# Fitting an antibody to a bacterial DUF4160 protein

The surface this antibody covers has two characters. On one side, a helical stretch displays a phenylalanine and a tryptophan among acidic and amide side chains. On the other, loops and a short strand offer prolines, a second tryptophan and more acidic groups. A binder here has to pack against scattered nonpolar patches while finding partners for the charges between them.

The target, a bacterial DUF4160 domain-containing protein: MPTVLRFRGYRFHFYSDEGTEPPHIHIRCAEGECKFWLDPIALANNRGIPPHQVRVIERLVFAHQDLLWEKFNEFRHD

The starting antibody Fv, with heavy and light variable domains: VH: QVQLQQSGPRLVRPSQTLSLTCAISGDSISSRATTWSWIRQSPSRGLEWLGRTYYFSSWLNDYAVSVKSRITVNPDTSRNQFTLQLNSVTPEDTALYYCARAKLDRGGKPFDYWGQGTLVTVSS VL: QSALTQPASVSGSPGQSITISCTGTSSDGGNLRYVTWYQQHPDKAPKVLLYYENKRASGVSSRFSGSKSGNTASLTISGLQAEDQADYHCSSRASIRTWVFGGGTKLTVL

In silico complex, binder last:
């Protein structure tokens, strides 16, 4: 699973077999994992991450949105 | 059901500010996953996306590089409308101006509703 | 000018199939991503035909189809009809925040 970014104990990554989904990013941390759509930014699912941390992750996704989107497109076309 | 109604002057002198308004009915300017754009069309350049406004925690803007230094797109939530201001216009800004909605549900969504268009002429 | 290249005009006879191309340029248009096709009749705003390269918008005839290969997207209209005479535009996402359009193609039905 390619890692795109590591920040504050969060790992932003893709799964290899998700070739048909819209632009998105998976985030793994100690508490669990979640998935965000990139345009617009919205929580797709959450497993174990507390609501406060989900908001922190949302802001990080927004701050890095352009990078995450470009890496998703590169990953899809690889 | 969604309707975009444009208004504003059709003749603007060079060096002045072009100002247009787009009123929204059948939807809210603050709708989730929705952005509000200005797009213009001329015979020489075709369609050209200019910029947008949308709400994500706060009101945000994105602008095309070609007009970034001169453009402002503002929401007016109380009137459910948004405006275009384009400063320091030249005759090259003469075009048919459209407002348009894009529902950005899961990326890449098209402009699904358009205003009626306003032909703005920049001439002395 | 346009970040995406389209032929200026295309023509066909009723019942024929025609194809309109949309090619990204190396400077601004780069790789085509999330290509959308629009139909525009005289004095009307553009209307979405296809998005995501090949998904038809609601109410669009199956005579309209799309494809993408490399840095070129194609709109194909089969069973050409008189009412298909219009201008056709393509767009691509230059970034997650911005769009670029082709110069447009005038389709004439002979």
């Amino acid at each position: 699973m390619p890692t795109v970014l590591r920040f504050r104990g969060y790992r932003f990554h893709f799964y290899s077999d998700e070739g048909t989904e819209p632009p998105h990013i998976h985030i793994r941390c100690a508490e669990g994992e979640c998935k965000f759509w990139l345009d617009p930014i919205a929580l797709a699912n959450n497993r174990g991450i507390p609501p406060h941390q989900v908001r922190v992750i949302e802001r990080l996704v927004f701050a890095h949105q352009d990078l995450l989107w470009e890496k998703f497109n590169e990953f899809r076309h690889d | 059901q969604v309707q975009l109604q444009q208004s504003g002057p059709r003749l603007v002198r060079p060096s002045q500010t072009l100002s247009l308004t787009c009123a929204i009915s059948g939807d809210s300017i603050s709708s989730r996953a929705t952005t509000w754009s200005w797009i213009r069309q001329s015979p020489s350049r075709g369609l050209e996306w200019l910029g947008r406004t949308y709400y994500f925690s706060s009101w945000l803007n994105d602008y095309a590089v070609s007009v970034k230094s001169r453009i402002t797109v503002n929401p007016d939530t109380s009137r459910n409308q948004f405006t275009l201001q384009l400063n320091s216009v030249t005759p090259e800004d003469t075009a048919l101006y459209y407002c348009a909605r894009a529902k950005l549900d899961r990326g890449g969504k098209p402009f699904d509703y358009w205003g009626q268009g306003t032909l703005v002429t920049v001439s002395s | 000018q346009s970040a995406l290249t389209q032929p200026a005009s295309v023509s066909g006879s009723p019942g024929q199939s025609i194809t309109i191309s949309c090619t990204g340029t190396s400077s601004d248009g780069g790789n085509l991503r999330y290509v959308t096709w629009y139909q525009q009749h005289p004095d009307k705003a553009p209307k979405v035909l296809l998005y995501y390269e090949n998904k038809r918008a609601s109410g669009v005839s199956s005579r309209f189809s799309g494809s993408k290969s490399g840095n070129t997207a194609s709109l194909t209209i089969s069973g050409l009809q008189a009412e298909d005479q219009a201008d056709y535009h393509c767009s691509s996402r230059a970034s997650i925040r911005t769009w670029v359009f082709g110069g447009g193609t005038k389709l004439t039905v002979l």

Positions count from 1 along each sequence, not by Kabat or IMGT. Residues labeled heavy or light belong to the antibody, whose binding loops are called CDRs.

All structures here are predictions, and designs are ranked by a computational score, not by experiment. Each variant is made from the best design so far and compared with it.

## 1. Heavy Ala33 and light Arg97

Changing heavy Ala33 to methionine and light Arg97 to tyrosine ranked far worse. The alanine, in CDR-H1, had rested on target Pro40. The arginine, in CDR-L3, had made a hydrogen bond to target Gln65 and a salt bridge to Asp66. The variant gave no confident pose, so its contacts are unknown. Methionine needs more room and tyrosine cannot supply a positive charge, and either could be responsible.

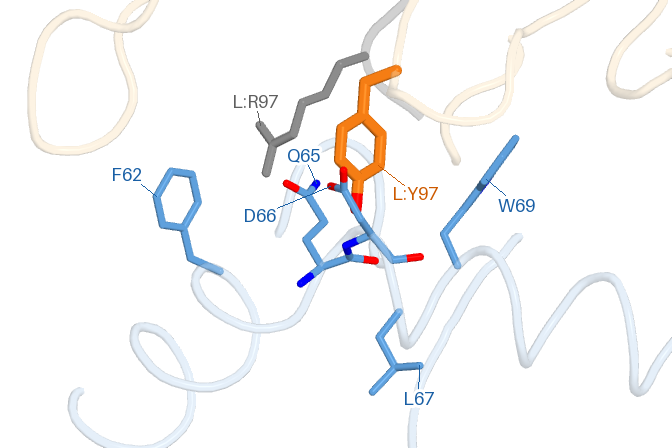
Light Arg97 to tyrosine, laid onto the earlier pose; in all close-ups the old side chain is gray, the new one orange and target residues blue. The close-ups each come from a single predicted structure, whose polar contacts are dashed; the text follows the consensus of the predictions, so the two can differ.

## 2. Light Tyr34

Replacing light Tyr34 with lysine ranked far worse. This CDR-L1 tyrosine had packed against target Pro23, Trp69 and Asn73 and hydrogen bonded to Asn73, spanning the loop and helical sides of the site. With lysine there was no confident pose. Because the edit came alone, the drop belongs to this position, probably because a flexible, charged chain cannot stand in for a broad ring.

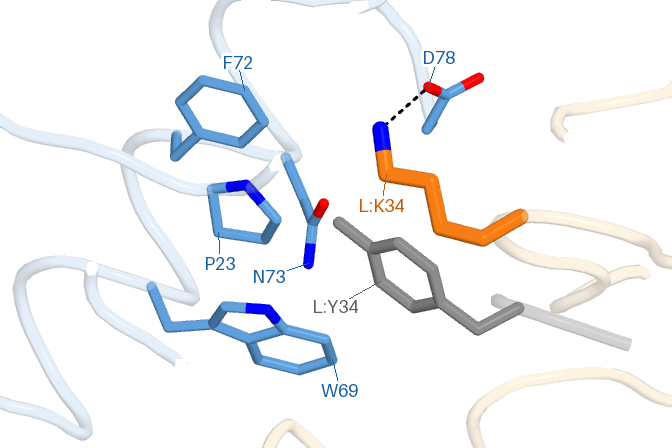
Light Tyr34 to lysine, with target Pro23, Trp69, Phe72, Asn73 and Asp78.

## 3. Heavy Gly108 and light Ile96

Histidine for heavy Gly108, together with threonine for light Ile96, ranked worse. The CDR-L3 isoleucine had touched target Leu38, Asp39, Gln65, Asp66 and Trp69. Threonine kept Gln65 and Trp69 and hydrogen bonded to Asp66, but no longer reached the other two.

In CDR-H3, the glycine had made no steady contact, while histidine settled on target Pro22, as did heavy Leu104. Heavy Ala33 left target Pro40. The lost nonpolar packing may have outweighed the additions, though the two edits cannot be separated.

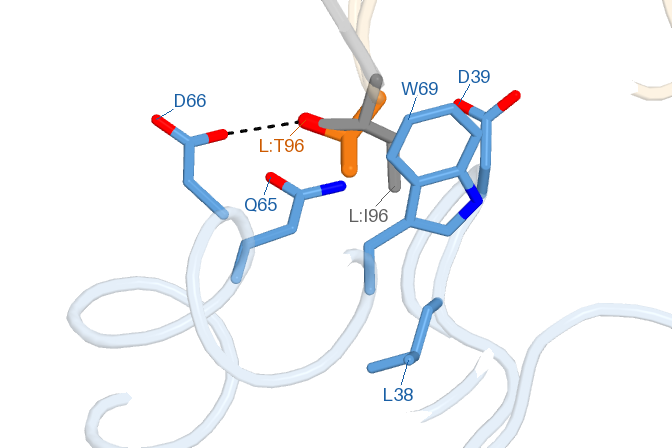
Light Ile96 to threonine, among target Leu38, Asp39, Gln65, Asp66 and Trp69.

## 4. Heavy Leu60 and light Arg33

Changing heavy Leu60 to valine and light Arg33 to threonine ranked about the same, leaving the best unchanged. In CDR-H2, the shorter valine lost leucine's contact with target Phe62. In CDR-L1, arginine had lain on target Trp69 and paired with Glu70, whereas threonine only grazed Trp69, Asn73 and His77.

Light Tyr34 also traded its hydrogen bond to target Asn73 for one to the Glu21 backbone, and packed on Glu21 and Pro22. Either the lost contacts mattered little or this rearrangement compensated.

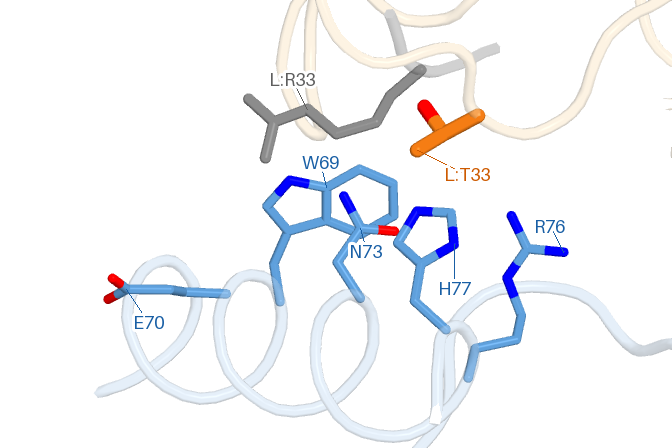
Light Arg33 to threonine, with target Trp69, Glu70, Asn73, Arg76 and His77.

## 5. Light Arg93 and Arg97

Turning both light Arg93 and Arg97 into tyrosine ranked far worse. These CDR-L3 arginines had formed salt bridges with target Asp39 and Asp66, respectively. The first also packed on target Trp69, and the second hydrogen bonded to Gln65. No confident pose emerged. Taking the partners from two aspartates is a plausible cause, although each edit's share is unknown.

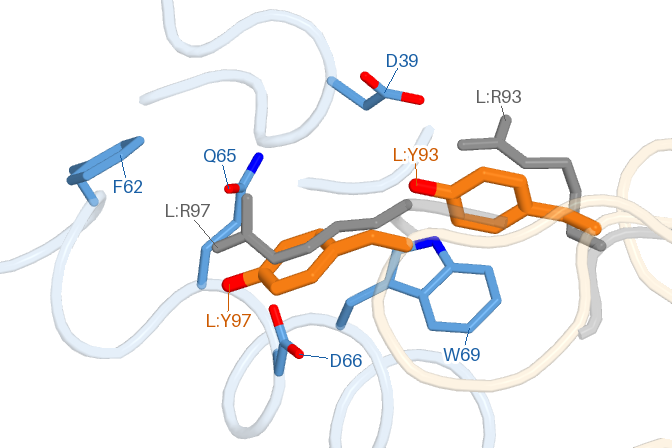
Tyrosines at light 93 and 97, laid onto the earlier pose beside target Asp39, Phe62, Gln65, Asp66 and Trp69.

## 6. Heavy Leu60

Swapping heavy Leu60 for isoleucine ranked about the same and did not displace the best. Isoleucine branches closer to the backbone, and it barely reached target Phe62, where leucine had packed. Heavy Ala33 also lost touch with target Pro40. The steady ranking suggests that neither contact carries much weight.

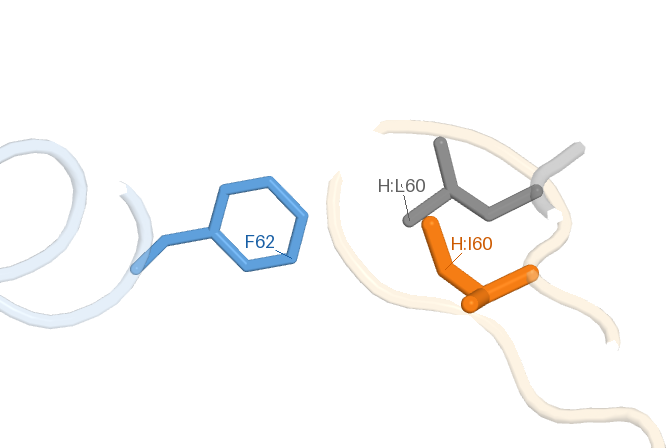
Heavy Leu60 to isoleucine, next to target Phe62.

## 7. Heavy Phe56 and light Arg33

Putting leucine in place of both heavy Phe56 and light Arg33 ranked better, giving a new best. In CDR-H2, leucine kept the ring's contacts with target Ile41, Glu58 and Phe62, and neighboring heavy Ser57 gained a hydrogen bond to target Glu58. Light Leu33 gave up the salt bridge to target Glu70 but packed on Trp69 and Asn73. Heavy Ala33 came off target Pro40.

A slimmer heavy 56 may let the serine approach, and leucine suits a tryptophan surface. Either edit, or both, could explain the rise.

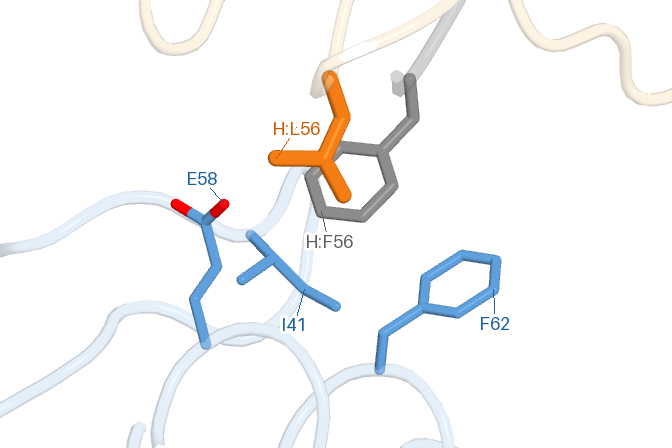
Heavy Phe56 to leucine, with target Ile41, Glu58 and Phe62.

## 8. Light Glu53

Changing light Glu53 to serine ranked about the same, so the glutamate stayed. In the running best, this CDR-L2 residue formed a salt bridge with target Arg76, while serine made no steady contact. Charge pairs at the rim of an interface often contribute little because water serves both partners well, which may be the case here.

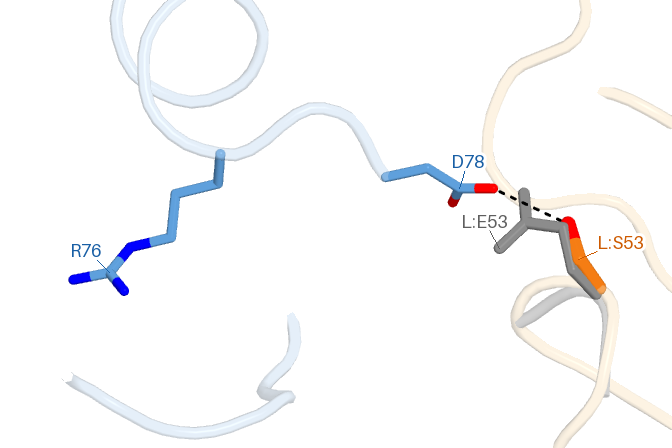
Light Glu53 to serine, with target Arg76 and Asp78.

## 9. Heavy Leu104 and light Glu53

Glutamate for heavy Leu104, with glycine for light Glu53, ranked worse. The CDR-H3 leucine had packed on target Asp39 and Pro40, and glutamate kept only Pro40. Glycine dropped the bridge to target Arg76. Elsewhere, light Leu33 left target Trp69, while light Arg93 and Arg97 added packing on target Asp39 and Gln65, respectively.

Since losing the Arg76 bridge was tolerated in trial 8, suspicion falls on placing a negative charge near target Asp39. Glycine's flexibility could also contribute.

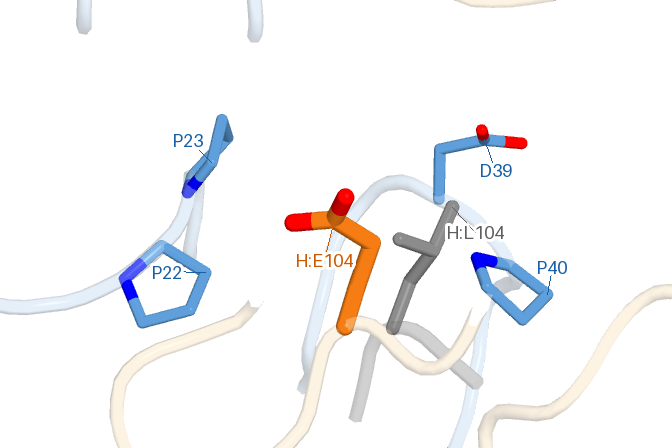
Heavy Leu104 to glutamate, with target Pro22, Pro23, Asp39 and Pro40.

## 10. Heavy Thr34 and light Tyr34

Changing heavy Thr34 to methionine and light Tyr34 to phenylalanine ranked far worse. The CDR-H1 threonine had only brushed target Pro40. The tyrosine had packed on target Pro23, Trp69, Asn73 and Arg76, with a hydrogen bond to Asn73. The variant had no confident pose. Phenylalanine keeps the ring but lacks the hydroxyl, which may matter, though a bulky methionine could equally have disturbed its own loop.

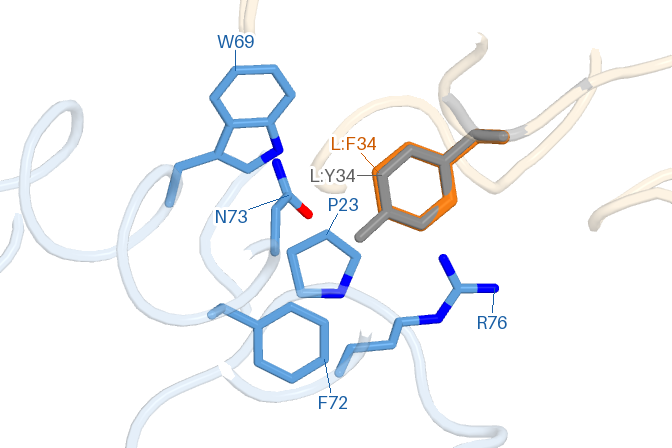
Light Tyr34 to phenylalanine, laid onto the earlier pose with target Pro23, Trp69, Phe72, Asn73 and Arg76.

## 11. Heavy Arg52 and light Leu33

Replacing heavy Arg52 with asparagine and light Leu33 with threonine ranked far worse, with no confident pose. The CDR-H2 arginine had formed a salt bridge with target Asp39, and the leucine had covered target Trp69 and Asn73. Threonine at light 33 was tolerated in trial 4, so the likelier cause is asparagine, which is too short and too neutral to reproduce the bridge.

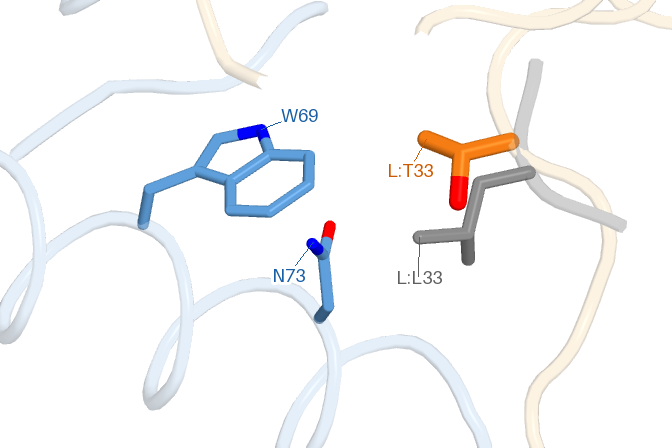
Light Leu33 to threonine, laid onto the earlier pose with target Trp69 and Asn73.

## 12. Heavy Ser57 and light Tyr52

Glycine for heavy Ser57, with valine for light Tyr52, ranked far worse. Removing the serine hydroxyl ended its hydrogen bond to target Glu58. The CDR-L2 tyrosine had skimmed the target loop from Thr20 to Pro23, whereas valine grazed only Thr20. Light Tyr34 also lost its hydrogen bond to target Asn73. Losses on both sides of the site may have added up.

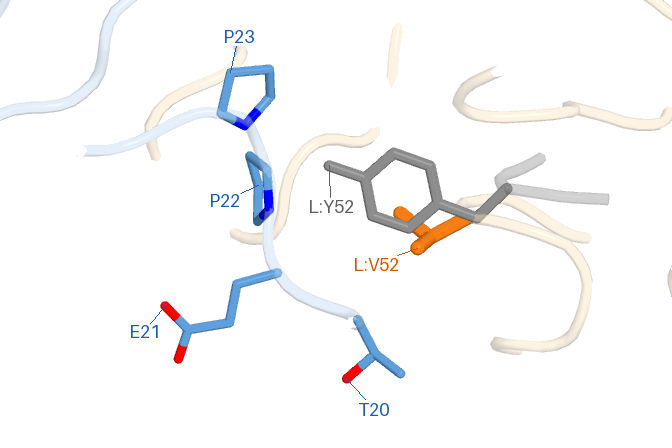
Light Tyr52 to valine, beside target Thr20, Glu21, Pro22 and Pro23.

## 13. Light Arg93

Changing light Arg93 to glycine ranked far worse. In the running best, the arginine's contact was its salt bridge to target Asp39, and without it no confident pose was found. This single edit shows that the ranking depends heavily on the position. The missing charge is the obvious explanation, though glycine may also loosen CDR-L3.

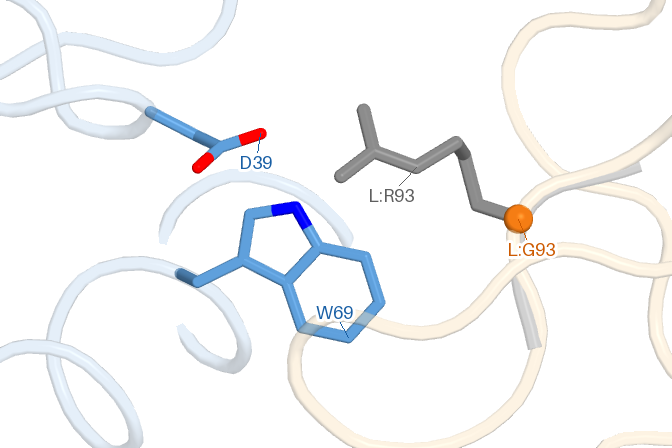
Light Arg93 to glycine, laid onto the earlier pose with target Asp39 and Trp69.

## 14. Heavy Asp105 and light Ile96

Serine for heavy Asp105, with valine for light Ile96, ranked better and became the new best. The CDR-H3 aspartate had packed on target Trp37 and made a backbone hydrogen bond to it, while serine made no steady contact. Valine kept target Asp39, Gln65 and Trp69 but lost Leu38. Heavy Leu104 left target Asp39 and picked up Pro22 and Trp37.

The edited residues' own contacts do not explain the rise. Removing a negative charge near an acidic surface, or the repacking of heavy Leu104, might.

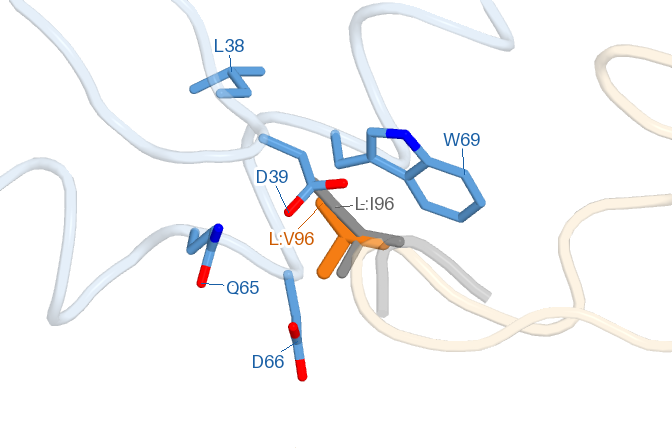
Light Ile96 to valine, among target Leu38, Asp39, Gln65, Asp66 and Trp69.

## 15. Heavy Leu104

Shortening heavy Leu104 to valine ranked better, making this the running best. Valine held on to target Pro22 and Trp37 and added Pro40. Nearby, heavy Arg106 gained packing and a salt bridge with target Glu21, although it also came close to the like charge of target Lys35. The compact valine seems to fit better among these rings, perhaps letting CDR-H3 bring its arginine within reach of the glutamate.

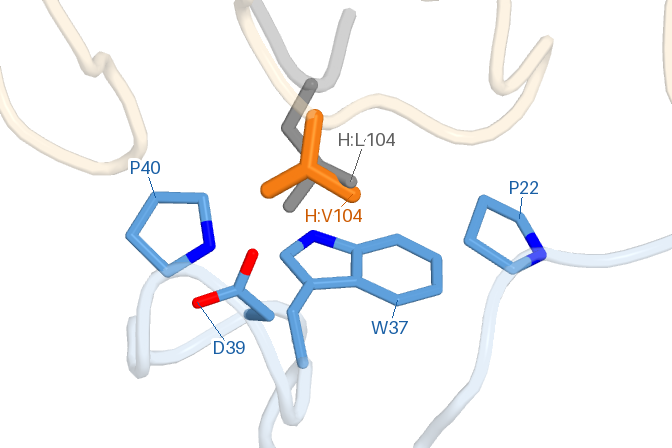
Heavy Leu104 to valine, with target Pro22, Trp37, Asp39 and Pro40.

## 16. Heavy Arg52 and light Lys55

Changing heavy Arg52 to alanine and light Lys55 to glutamate ranked far worse, with no confident pose. Alanine cannot make the arginine's salt bridge to target Asp39. The CDR-L2 lysine had barely touched target Thr20, but reversing its charge could repel target Glu21. The resemblance to trial 11 points to the arginine, although neither trial changed it alone.

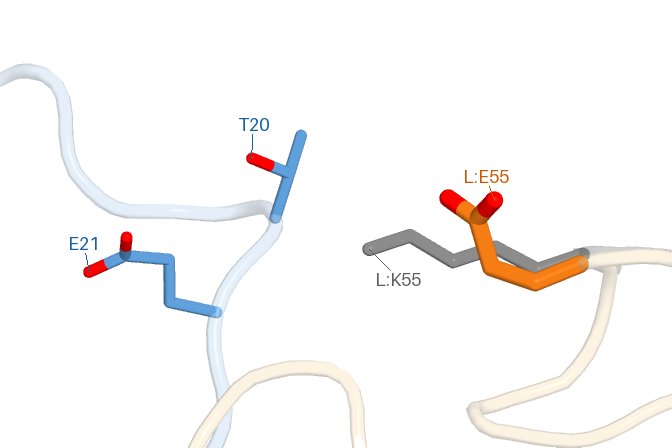
Light Lys55 to glutamate, laid onto the earlier pose with target Thr20 and Glu21.

## 17. Heavy Val104 and light Tyr52

Returning heavy Val104 to leucine while changing light Tyr52 to asparagine ranked worse. Leucine kept target Pro22 and Trp37 but lost Pro40, and heavy Arg106 parted from target Glu21, undoing gains from trial 15. The tyrosine had been packing on target Glu21 and Pro22, where asparagine made no steady contact. Heavy Leu56 also slipped off target Phe62. Leucine at heavy 104 already ranked below valine, so any added cost of asparagine is unclear.

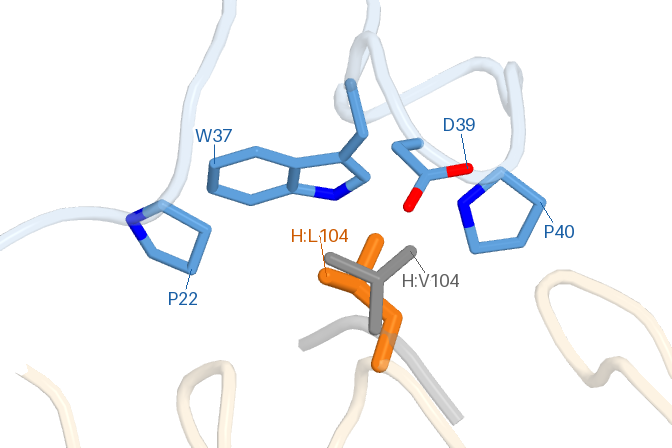
Heavy Val104 to leucine, with target Pro22, Trp37, Asp39 and Pro40.

## What this target wants from a binder

The best design overall came from trial 15. It ranked far better than the start and has a confident predicted interface. It differs from the start by heavy Leu56, Val104 and Ser105 and light Leu33 and Val96.

Its sequence: VH: QVQLQQSGPRLVRPSQTLSLTCAISGDSISSRATTWSWIRQSPSRGLEWLGRTYYLSSWLNDYAVSVKSRITVNPDTSRNQFTLQLNSVTPEDTALYYCARAKVSRGGKPFDYWGQGTLVTVSS VL: QSALTQPASVSGSPGQSITISCTGTSSDGGNLLYVTWYQQHPDKAPKVLLYYENKRASGVSSRFSGSKSGNTASLTISGLQAEDQADYHCSSRASVRTWVFGGGTKLTVL

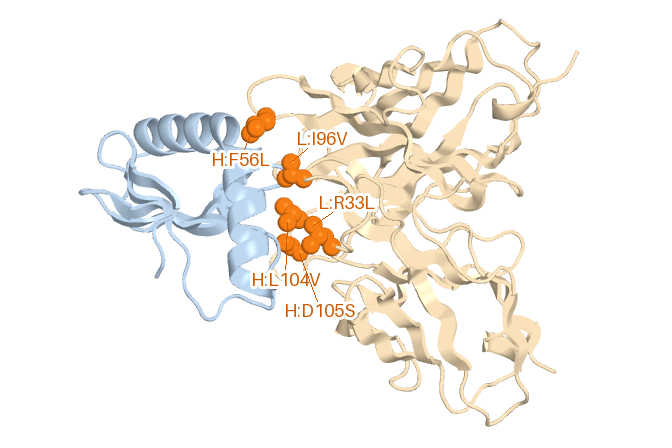
The whole final complex, with the target pale blue, the binder pale orange and side chains that differ from the start as orange spheres.

The predictions favor arginines facing the target's acids: heavy Arg52 and light Arg93 at Asp39, light Arg97 at Asp66, and heavy Arg106 at Glu21. Every variant that replaced one of the first three ranked far worse, though only light Arg93 was tested alone. They also favor tyrosine at light 34, with its ring against target Pro23 and Trp69 and a hydroxyl available for hydrogen bonding.

Around these, modest aliphatic side chains do well. The clearest case is valine at heavy 104, among target Pro22, Trp37 and Pro40. Paired edits support leucine at heavy 56 and light 33 and valine at light 96, and suggest keeping heavy Ser57 and light Tyr52. Heavy 60 and light 53 appear more forgiving.

The changes to avoid are stripping partners from the target's aspartates, replacing light Tyr34 and, probably, putting acidic side chains at the tip of CDR-H3.